Client: How does a binder grip a surface where tyrosine rings and positively charged side chains surround a low patch of glycine and alanine? That is the problem at this site on a bacterial protein containing a PadR transcription regulator N-terminal domain.

The target is: MVTLQNAVKMYIPMTETMYYILLSLVEEKHGYGIMQDVEKITNKRLTLGAGTIYKSISKLEIDGLIKSVKVEDRRKIYKTTELGREILEIEVKRLNELNRNGILLLERSK

The starting minibinder, 94 residues long, is: MEELRRELAGLTGQEAFNRLPNFLYEALPEEAEEVFWVTAEAGMRKAVETGEEIDFEEFVGDLALIYAKETHLSAEQLRAYRKEVRARLLKIAQ

In silico complex, binder last:
Amino acid sequence: MVTLQNAVKMYIPMTETMYYILLSLVEEKHGYGIMQDVEKITNKRLTLGAGTIYKSISKLEIDGLIKSVKVEDRRKIYKTTELGREILEIEVKRLNELNRNGILLLERSK
Amino acid sequence: MEELRRELAGLTGQEAFNRLPNFLYEALPEEAEEVFWVTAEAGMRKAVETGEEIDFEEFVGDLALIYAKETHLSAEQLRAYRKEVRARLLKIAQ
């Protein structure tokens, strides 16, 4: 398990891939469910390869941002941890700042 | 299994690989390993047949990792399984 300060250094700014995987796991699900959820959330704009997702799951689990909460029908069910949620909230705040400044400055330039 | 093989025939190697989690999700527990090998070997065979550009070692590692996560293999079991996947797919890739 890594500390919050170390996780910020490792994960912020988040890749879009890692962001959506972590966000998808705010609700518990198995690995295939993550693939489906990310496609749905992004209207198929982001279609992640299976290898990418499972490598990301492995990294997130090792670093303590997600955990296996149970085994259902012989499949691991994952969920974002408190640490993972904190990292998500930090990233969302960063993205909100980027979006607000982008809208403001682009609109002013018209 | 006949439906699986028919579906795989329409896929590229990468597409077969990306569908593996779905095929494993839908499989009966006792069929999981057979589903894995049929999918992995068909995907590799298609990639070779069509000249699809893939990174062999990454393909082997990703397949083994997917199977290990879906079937709860230990780290030691994953390492052993990866060796088996490499050996079998290498025969197809040659």

Consultant: It has to cover nonpolar surface while accommodating the polar groups nearby. All structures and outcomes here are computed predictions, not laboratory measurements.

Client: Take p.Tyr25Asp, in binder helix 2. The tyrosine lies against target His30, Tyr32 and Arg75, and its backbone hydrogen-bonds to that arginine.

Consultant: Predicted affinity is lower, and the design has no reliable pose. Aspartate probably cannot replace the ring's broad contact, even with a positive charge nearby.

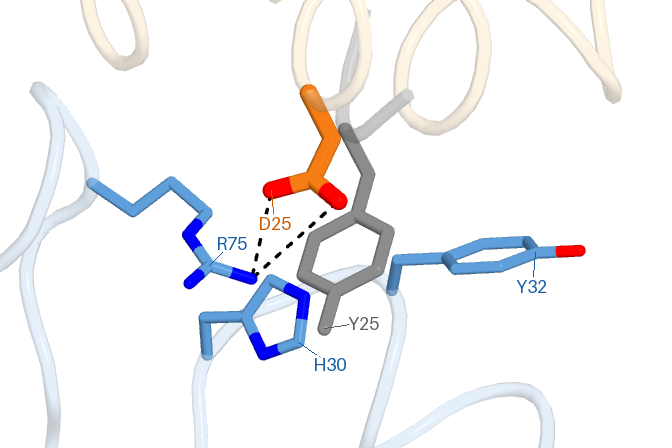
The p.Tyr25Asp edit beside target His30, Tyr32 and Arg75, with the old side chain gray, the new one orange and target residues blue. In every panel, a dashed line is a polar contact in that particular model; the description keeps to bonds found in a majority of the models.

Client: In helix 4, binder Glu70 touches and hydrogen-bonds to target Tyr54 and forms a salt bridge with Arg75. What about p.Glu70Met?

Consultant: The modelled interaction gets much weaker, leaving the binder's placement uncertain. Methionine offers similar reach but presumably misses the carboxylate's polar interactions.

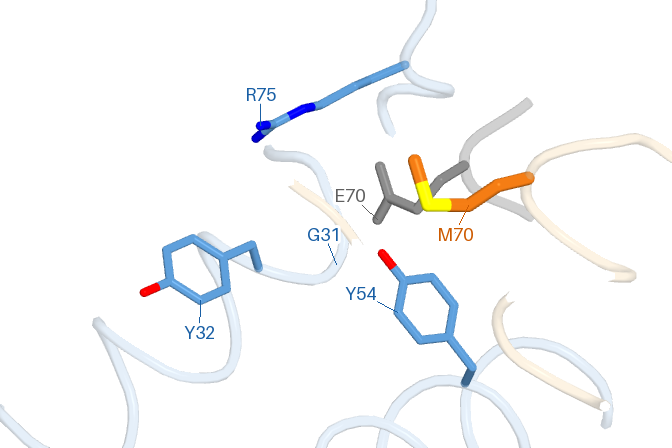
The p.Glu70Met edit with target Gly31, Tyr32, Tyr54 and Arg75.

Client: And p.Leu65Val? This helix 4 leucine rests on target Tyr54 and Lys55.

Consultant: It is predicted to impair binding severely. No dependable complex emerges, but valine is shorter and less comfortable in helices, and either could matter.

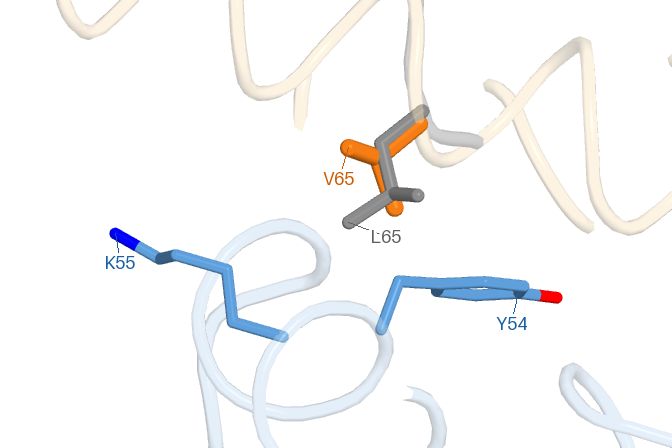
The p.Leu65Val edit laid onto the parent's pose, with target Tyr54 and Lys55.

Client: Binder Asp62, also in helix 4, covers target Gly51 and pairs with Lys55. What does p.Asp62Asn do?

Consultant: It is expected to reduce affinity, and its contacts are uncertain. Asparagine keeps the size without the charge, suggesting that the salt bridge matters.

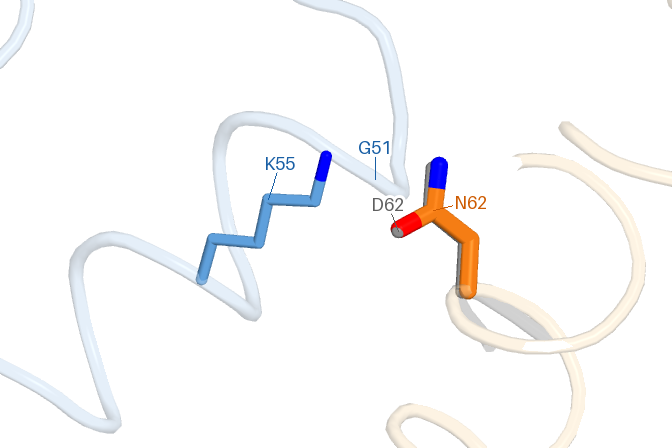
The p.Asp62Asn edit with target Gly51 and Lys55.

Client: Consider p.Lys69Ile in helix 4. The lysine touches target Tyr54 and Ser58, forms a salt bridge with Glu61, and sits near the like charge of Lys76.

Consultant: The edit is predicted to improve binding, so this design becomes the parent for subsequent edits. Ile69 settles against target Tyr54 and Tyr78. Nonpolar contact and relief from repulsion plausibly outweigh the lost salt bridge.

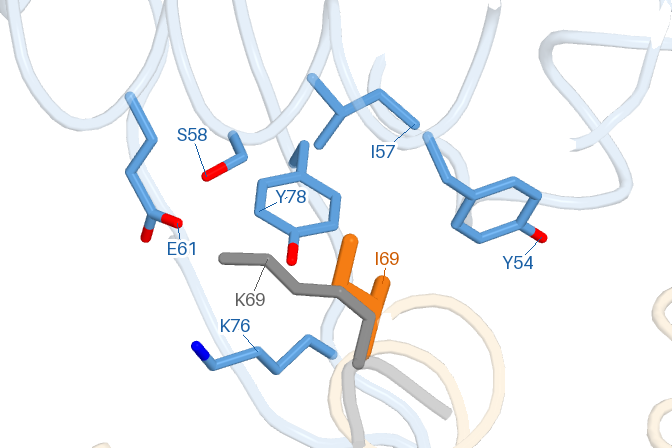
The p.Lys69Ile edit with target Tyr54, Ile57, Ser58, Glu61, Lys76 and Tyr78.

Client: In helix 2, binder Asn18 hydrogen-bonds to the backbone of target Ala50. How does p.Asn18Tyr fare?

Consultant: Predicted affinity is far lower, with no trustworthy pose. The ring may be too bulky to preserve that close approach to the backbone.

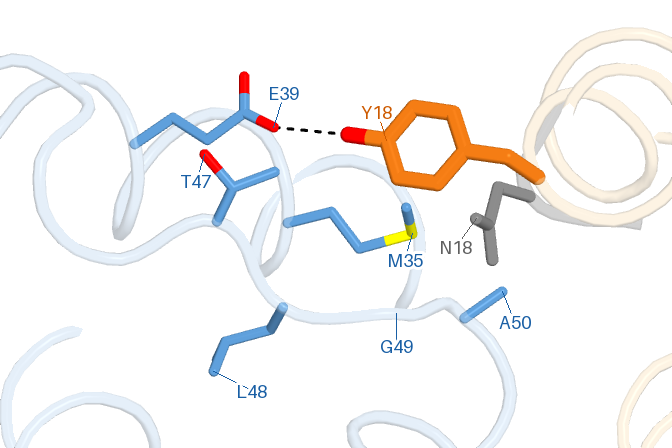
The p.Asn18Tyr edit with target Met35, Glu39, Thr47, Leu48, Gly49 and Ala50.

Client: What about p.Leu24Pro, where the binder backbone hydrogen-bonds to target Arg75?

Consultant: That design is far inferior by the score and cannot be placed reliably. Proline lacks an amide hydrogen and probably distorts helix 2 here.

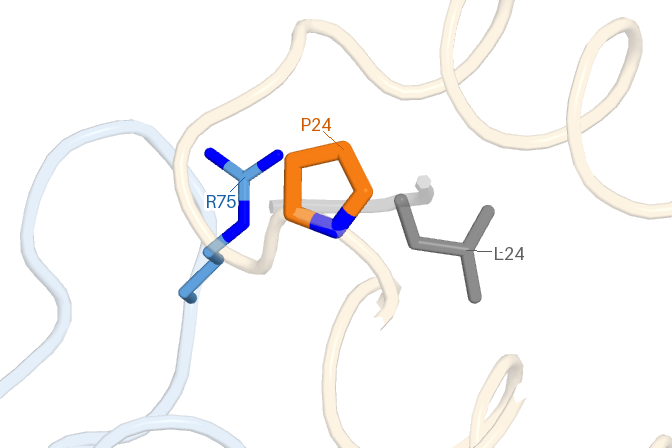
The p.Leu24Pro edit laid onto the parent's pose, with target Arg75.

Client: In this parent, Glu70 touches target Tyr54 and hydrogen-bonds to both it and the Tyr32 backbone. What follows from p.Glu70His?

Consultant: It is expected to reduce affinity sharply. The pose is unresolved, but histidine's rigid ring may be unable to reproduce those hydrogen bonds.

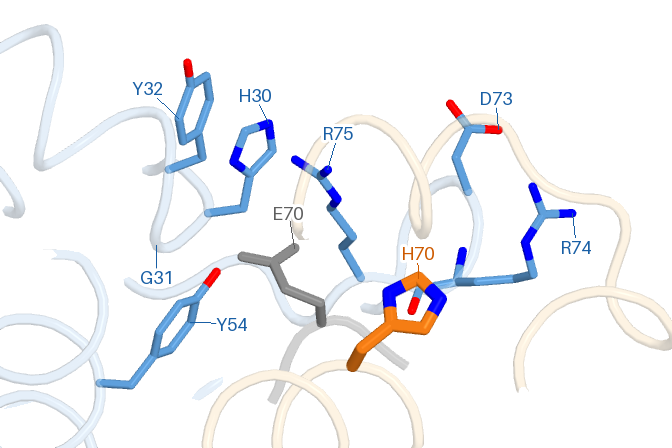
The p.Glu70His edit with target His30, Gly31, Tyr32, Tyr54, Asp73, Arg74 and Arg75.

Client: Binder Glu58 in helix 4 forms a salt bridge with target Lys55. Does p.Glu58Asp change anything?

Consultant: Predicted affinity is about the same, and the parent keeps Glu58. Aspartate makes the same bridge, so either length apparently serves.

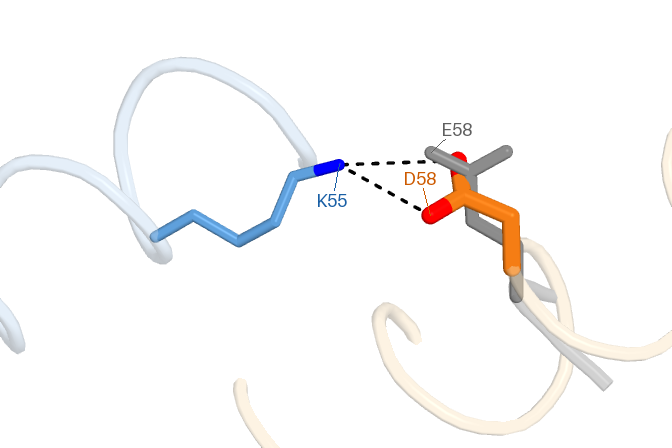
The p.Glu58Asp edit with target Lys55.

Client: How about p.Glu70Tyr, replacing the glutamate that bonds to target Tyr54 and the Tyr32 backbone?

Consultant: The modelled interaction becomes far weaker, without a convincing arrangement. Tyrosine can hydrogen-bond, but its ring likely puts the hydroxyl out of position.

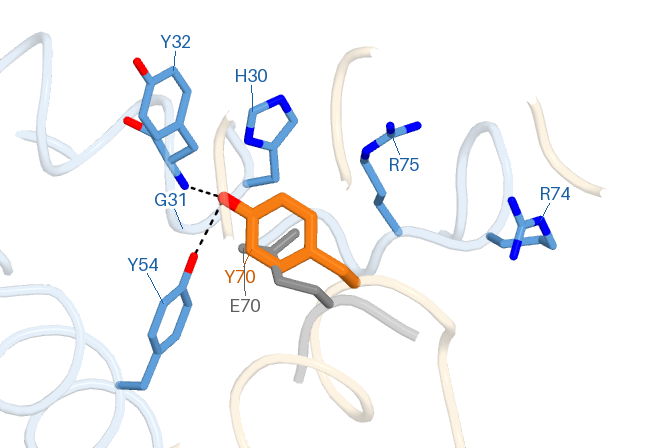
The p.Glu70Tyr edit with target His30, Gly31, Tyr32, Tyr54, Arg74 and Arg75.

Client: And p.Glu70Trp, at that same contact with the two target tyrosines?

Consultant: It is predicted to impair binding greatly, and its contacts cannot be trusted. The indole probably crowds a space suited to a slender hydrogen-bond acceptor.

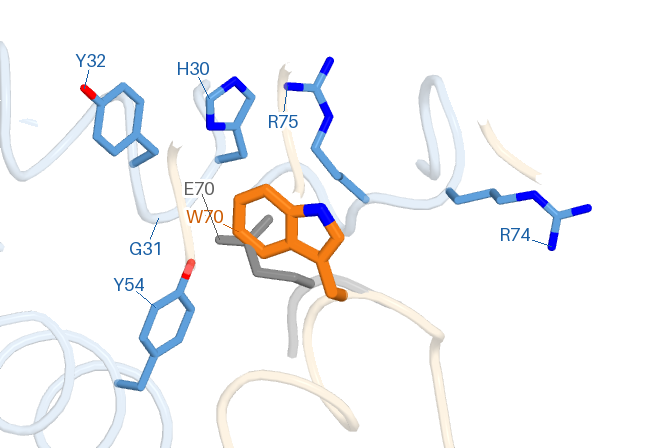
The p.Glu70Trp edit with target His30, Gly31, Tyr32, Tyr54, Arg74 and Arg75.

Client: The parent's Phe17, in helix 2, only grazes target Ala50. What happens with p.Phe17Leu?

Consultant: Predicted affinity is higher, and Leu17 joins Ile69 in the parent. Leucine sits against target Ala50, while binder Asn18 gains contact with target Gly49 and binder Leu65 loses target Ser58. The smaller side chain may fit this low patch more easily.

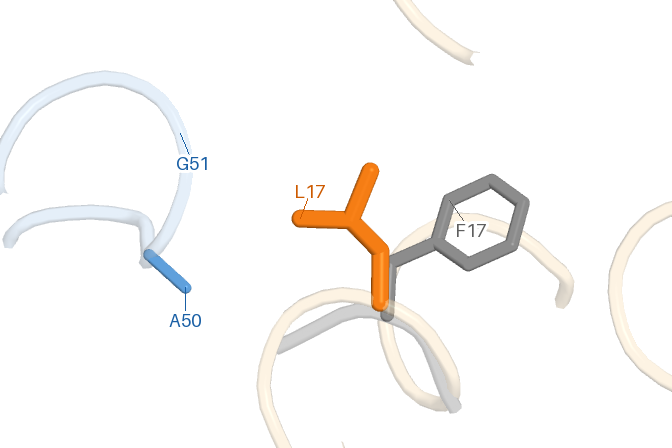
The p.Phe17Leu edit with target Ala50 and Gly51.

Client: Binder Pro21, in helix 2, nestles among target Tyr32, Ala50 and Tyr54. What of p.Pro21Arg?

Consultant: By the score it is greatly inferior, and no clear pose emerges. A long, charged side chain is probably hard to accommodate in that compact space.

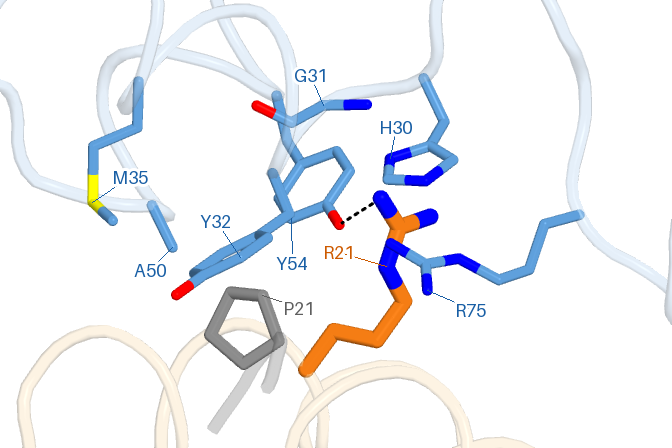
The p.Pro21Arg edit with target His30, Gly31, Tyr32, Met35, Ala50, Tyr54 and Arg75.

Client: And p.Ile66Met? This helix 4 isoleucine contacts target Ala50 and Tyr54.

Consultant: The modelled interaction gets much weaker. Methionine touches the same residues, and binder Asn18 loses contact with target Gly49, which hardly explains so large a drop. Isoleucine's firmer, branched shape may matter.

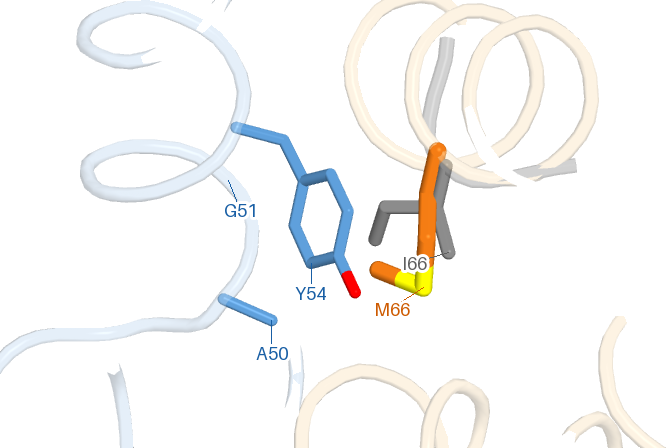
The p.Ile66Met edit with target Ala50, Gly51 and Tyr54.

Client: The parent's Glu70 now pairs with target Arg75, while touching and hydrogen-bonding to Tyr54. How does p.Glu70Gln compare?

Consultant: It is expected to reduce affinity. Glutamine keeps both Tyr54 interactions but loses the salt bridge. Binder Leu65 and Ile69 gain contacts with target Ser58 and Tyr78 respectively, while binder Asn18 loses target Gly49. Similar shape and hydrogen bonding may explain why the penalty is milder than for the other replacements here, with charge still contributing.

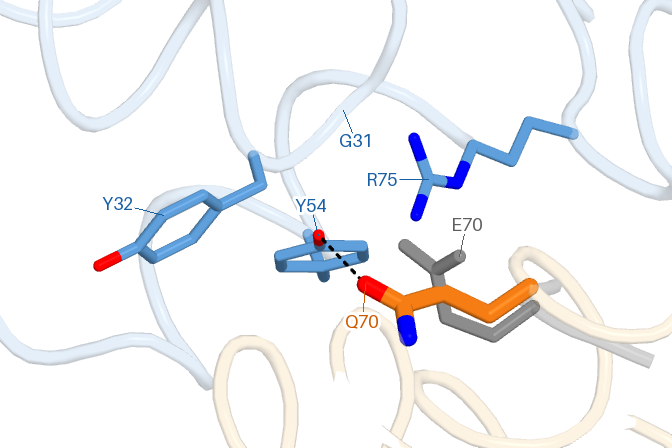
The p.Glu70Gln edit with target Gly31, Tyr32, Tyr54 and Arg75.

Client: What about p.Asp62Pro, replacing the aspartate that meets target Gly51 and Lys55?

Consultant: Predicted affinity is much lower, with the placement in doubt. Proline removes the charge, as asparagine does, and probably disturbs helix 4 as well.

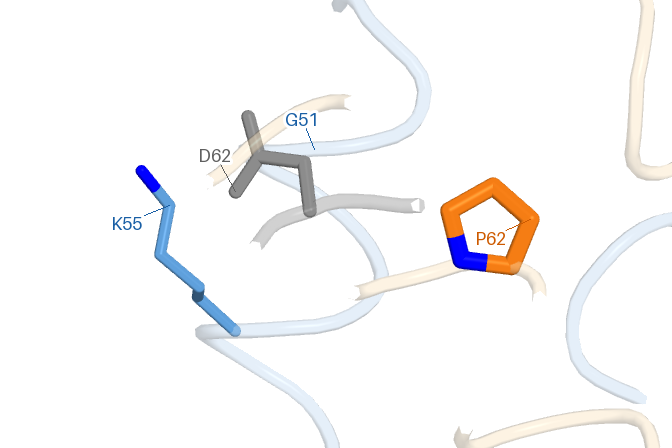
The p.Asp62Pro edit laid onto the parent's pose, with target Gly51 and Lys55.

Client: Binder Asn22, in helix 2, leans on target Tyr32. What does p.Asn22Gln do?

Consultant: It is expected to enhance affinity and is carried forward. Glutamine still lies against Tyr32. Binder Asn18 loses target Gly49, and target Arg75 loses both its hydrogen bond to the binder's Leu24 backbone and its salt bridge with binder Glu70. These contacts do not explain the gain.

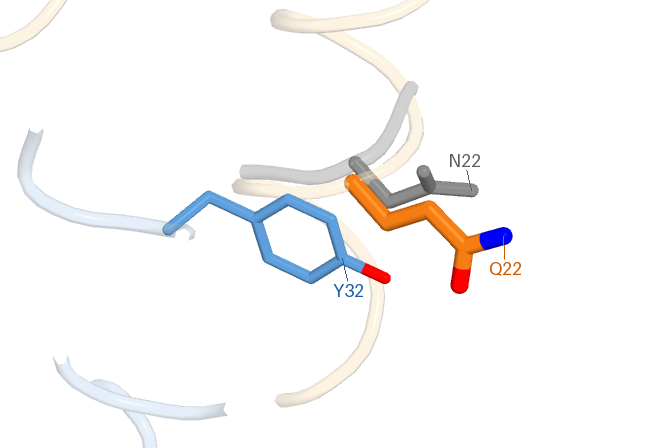
The p.Asn22Gln edit with target Tyr32.

Client: Which design ranks highest overall?

Consultant: The one combining p.Phe17Leu, p.Asn22Gln and p.Lys69Ile. It is far superior to the start by the score, with a confidently predicted interface.

Its sequence is: MEELRRELAGLTGQEALNRLPQFLYEALPEEAEEVFWVTAEAGMRKAVETGEEIDFEEFVGDLALIYAIETHLSAEQLRAYRKEVRARLLKIAQ

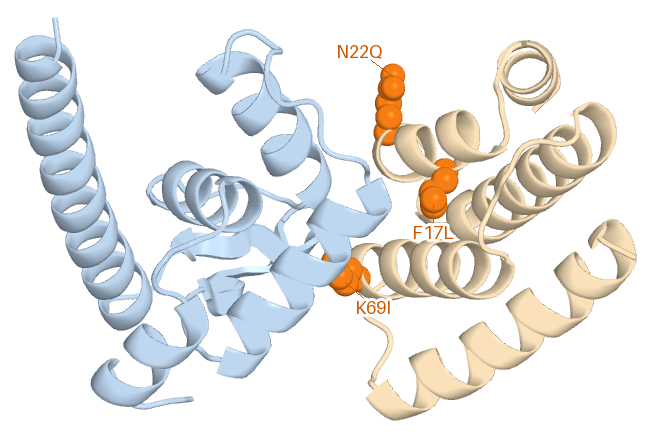
The final complex, with the target pale blue, the binder pale orange and side chains differing from the start as orange spheres.

Client: So what does this target want from a binder?

Consultant: The predictions favor two helices fitted closely around target Tyr32, Ala50 and Tyr54. On binder helix 2, that means compact Pro21, Asn18 for its hydrogen bond to the target backbone, and aromatic Tyr25. Glutamine is preferred to asparagine at 22, and leucine to phenylalanine at 17, although Leu17 makes no clear contact in the final model.

On binder helix 4, they favor branched nonpolar Leu65, Ile66 and Ile69 around target Tyr54, with Glu70 hydrogen-bonding to it. Facing target Lys55, they favor aspartate at binder position 62 and accept either acid at 58. Binder Pro29 and His72 also meet the target around Arg74, but their alternatives are untested.

The predictions argue against bulk at binder positions 18 and 21, proline at 24 or 62, aspartate at 25, and removing the carboxylate at 62 or 70. Even valine at 65 and methionine at 66 fare poorly, so shape appears to matter alongside hydrophobicity.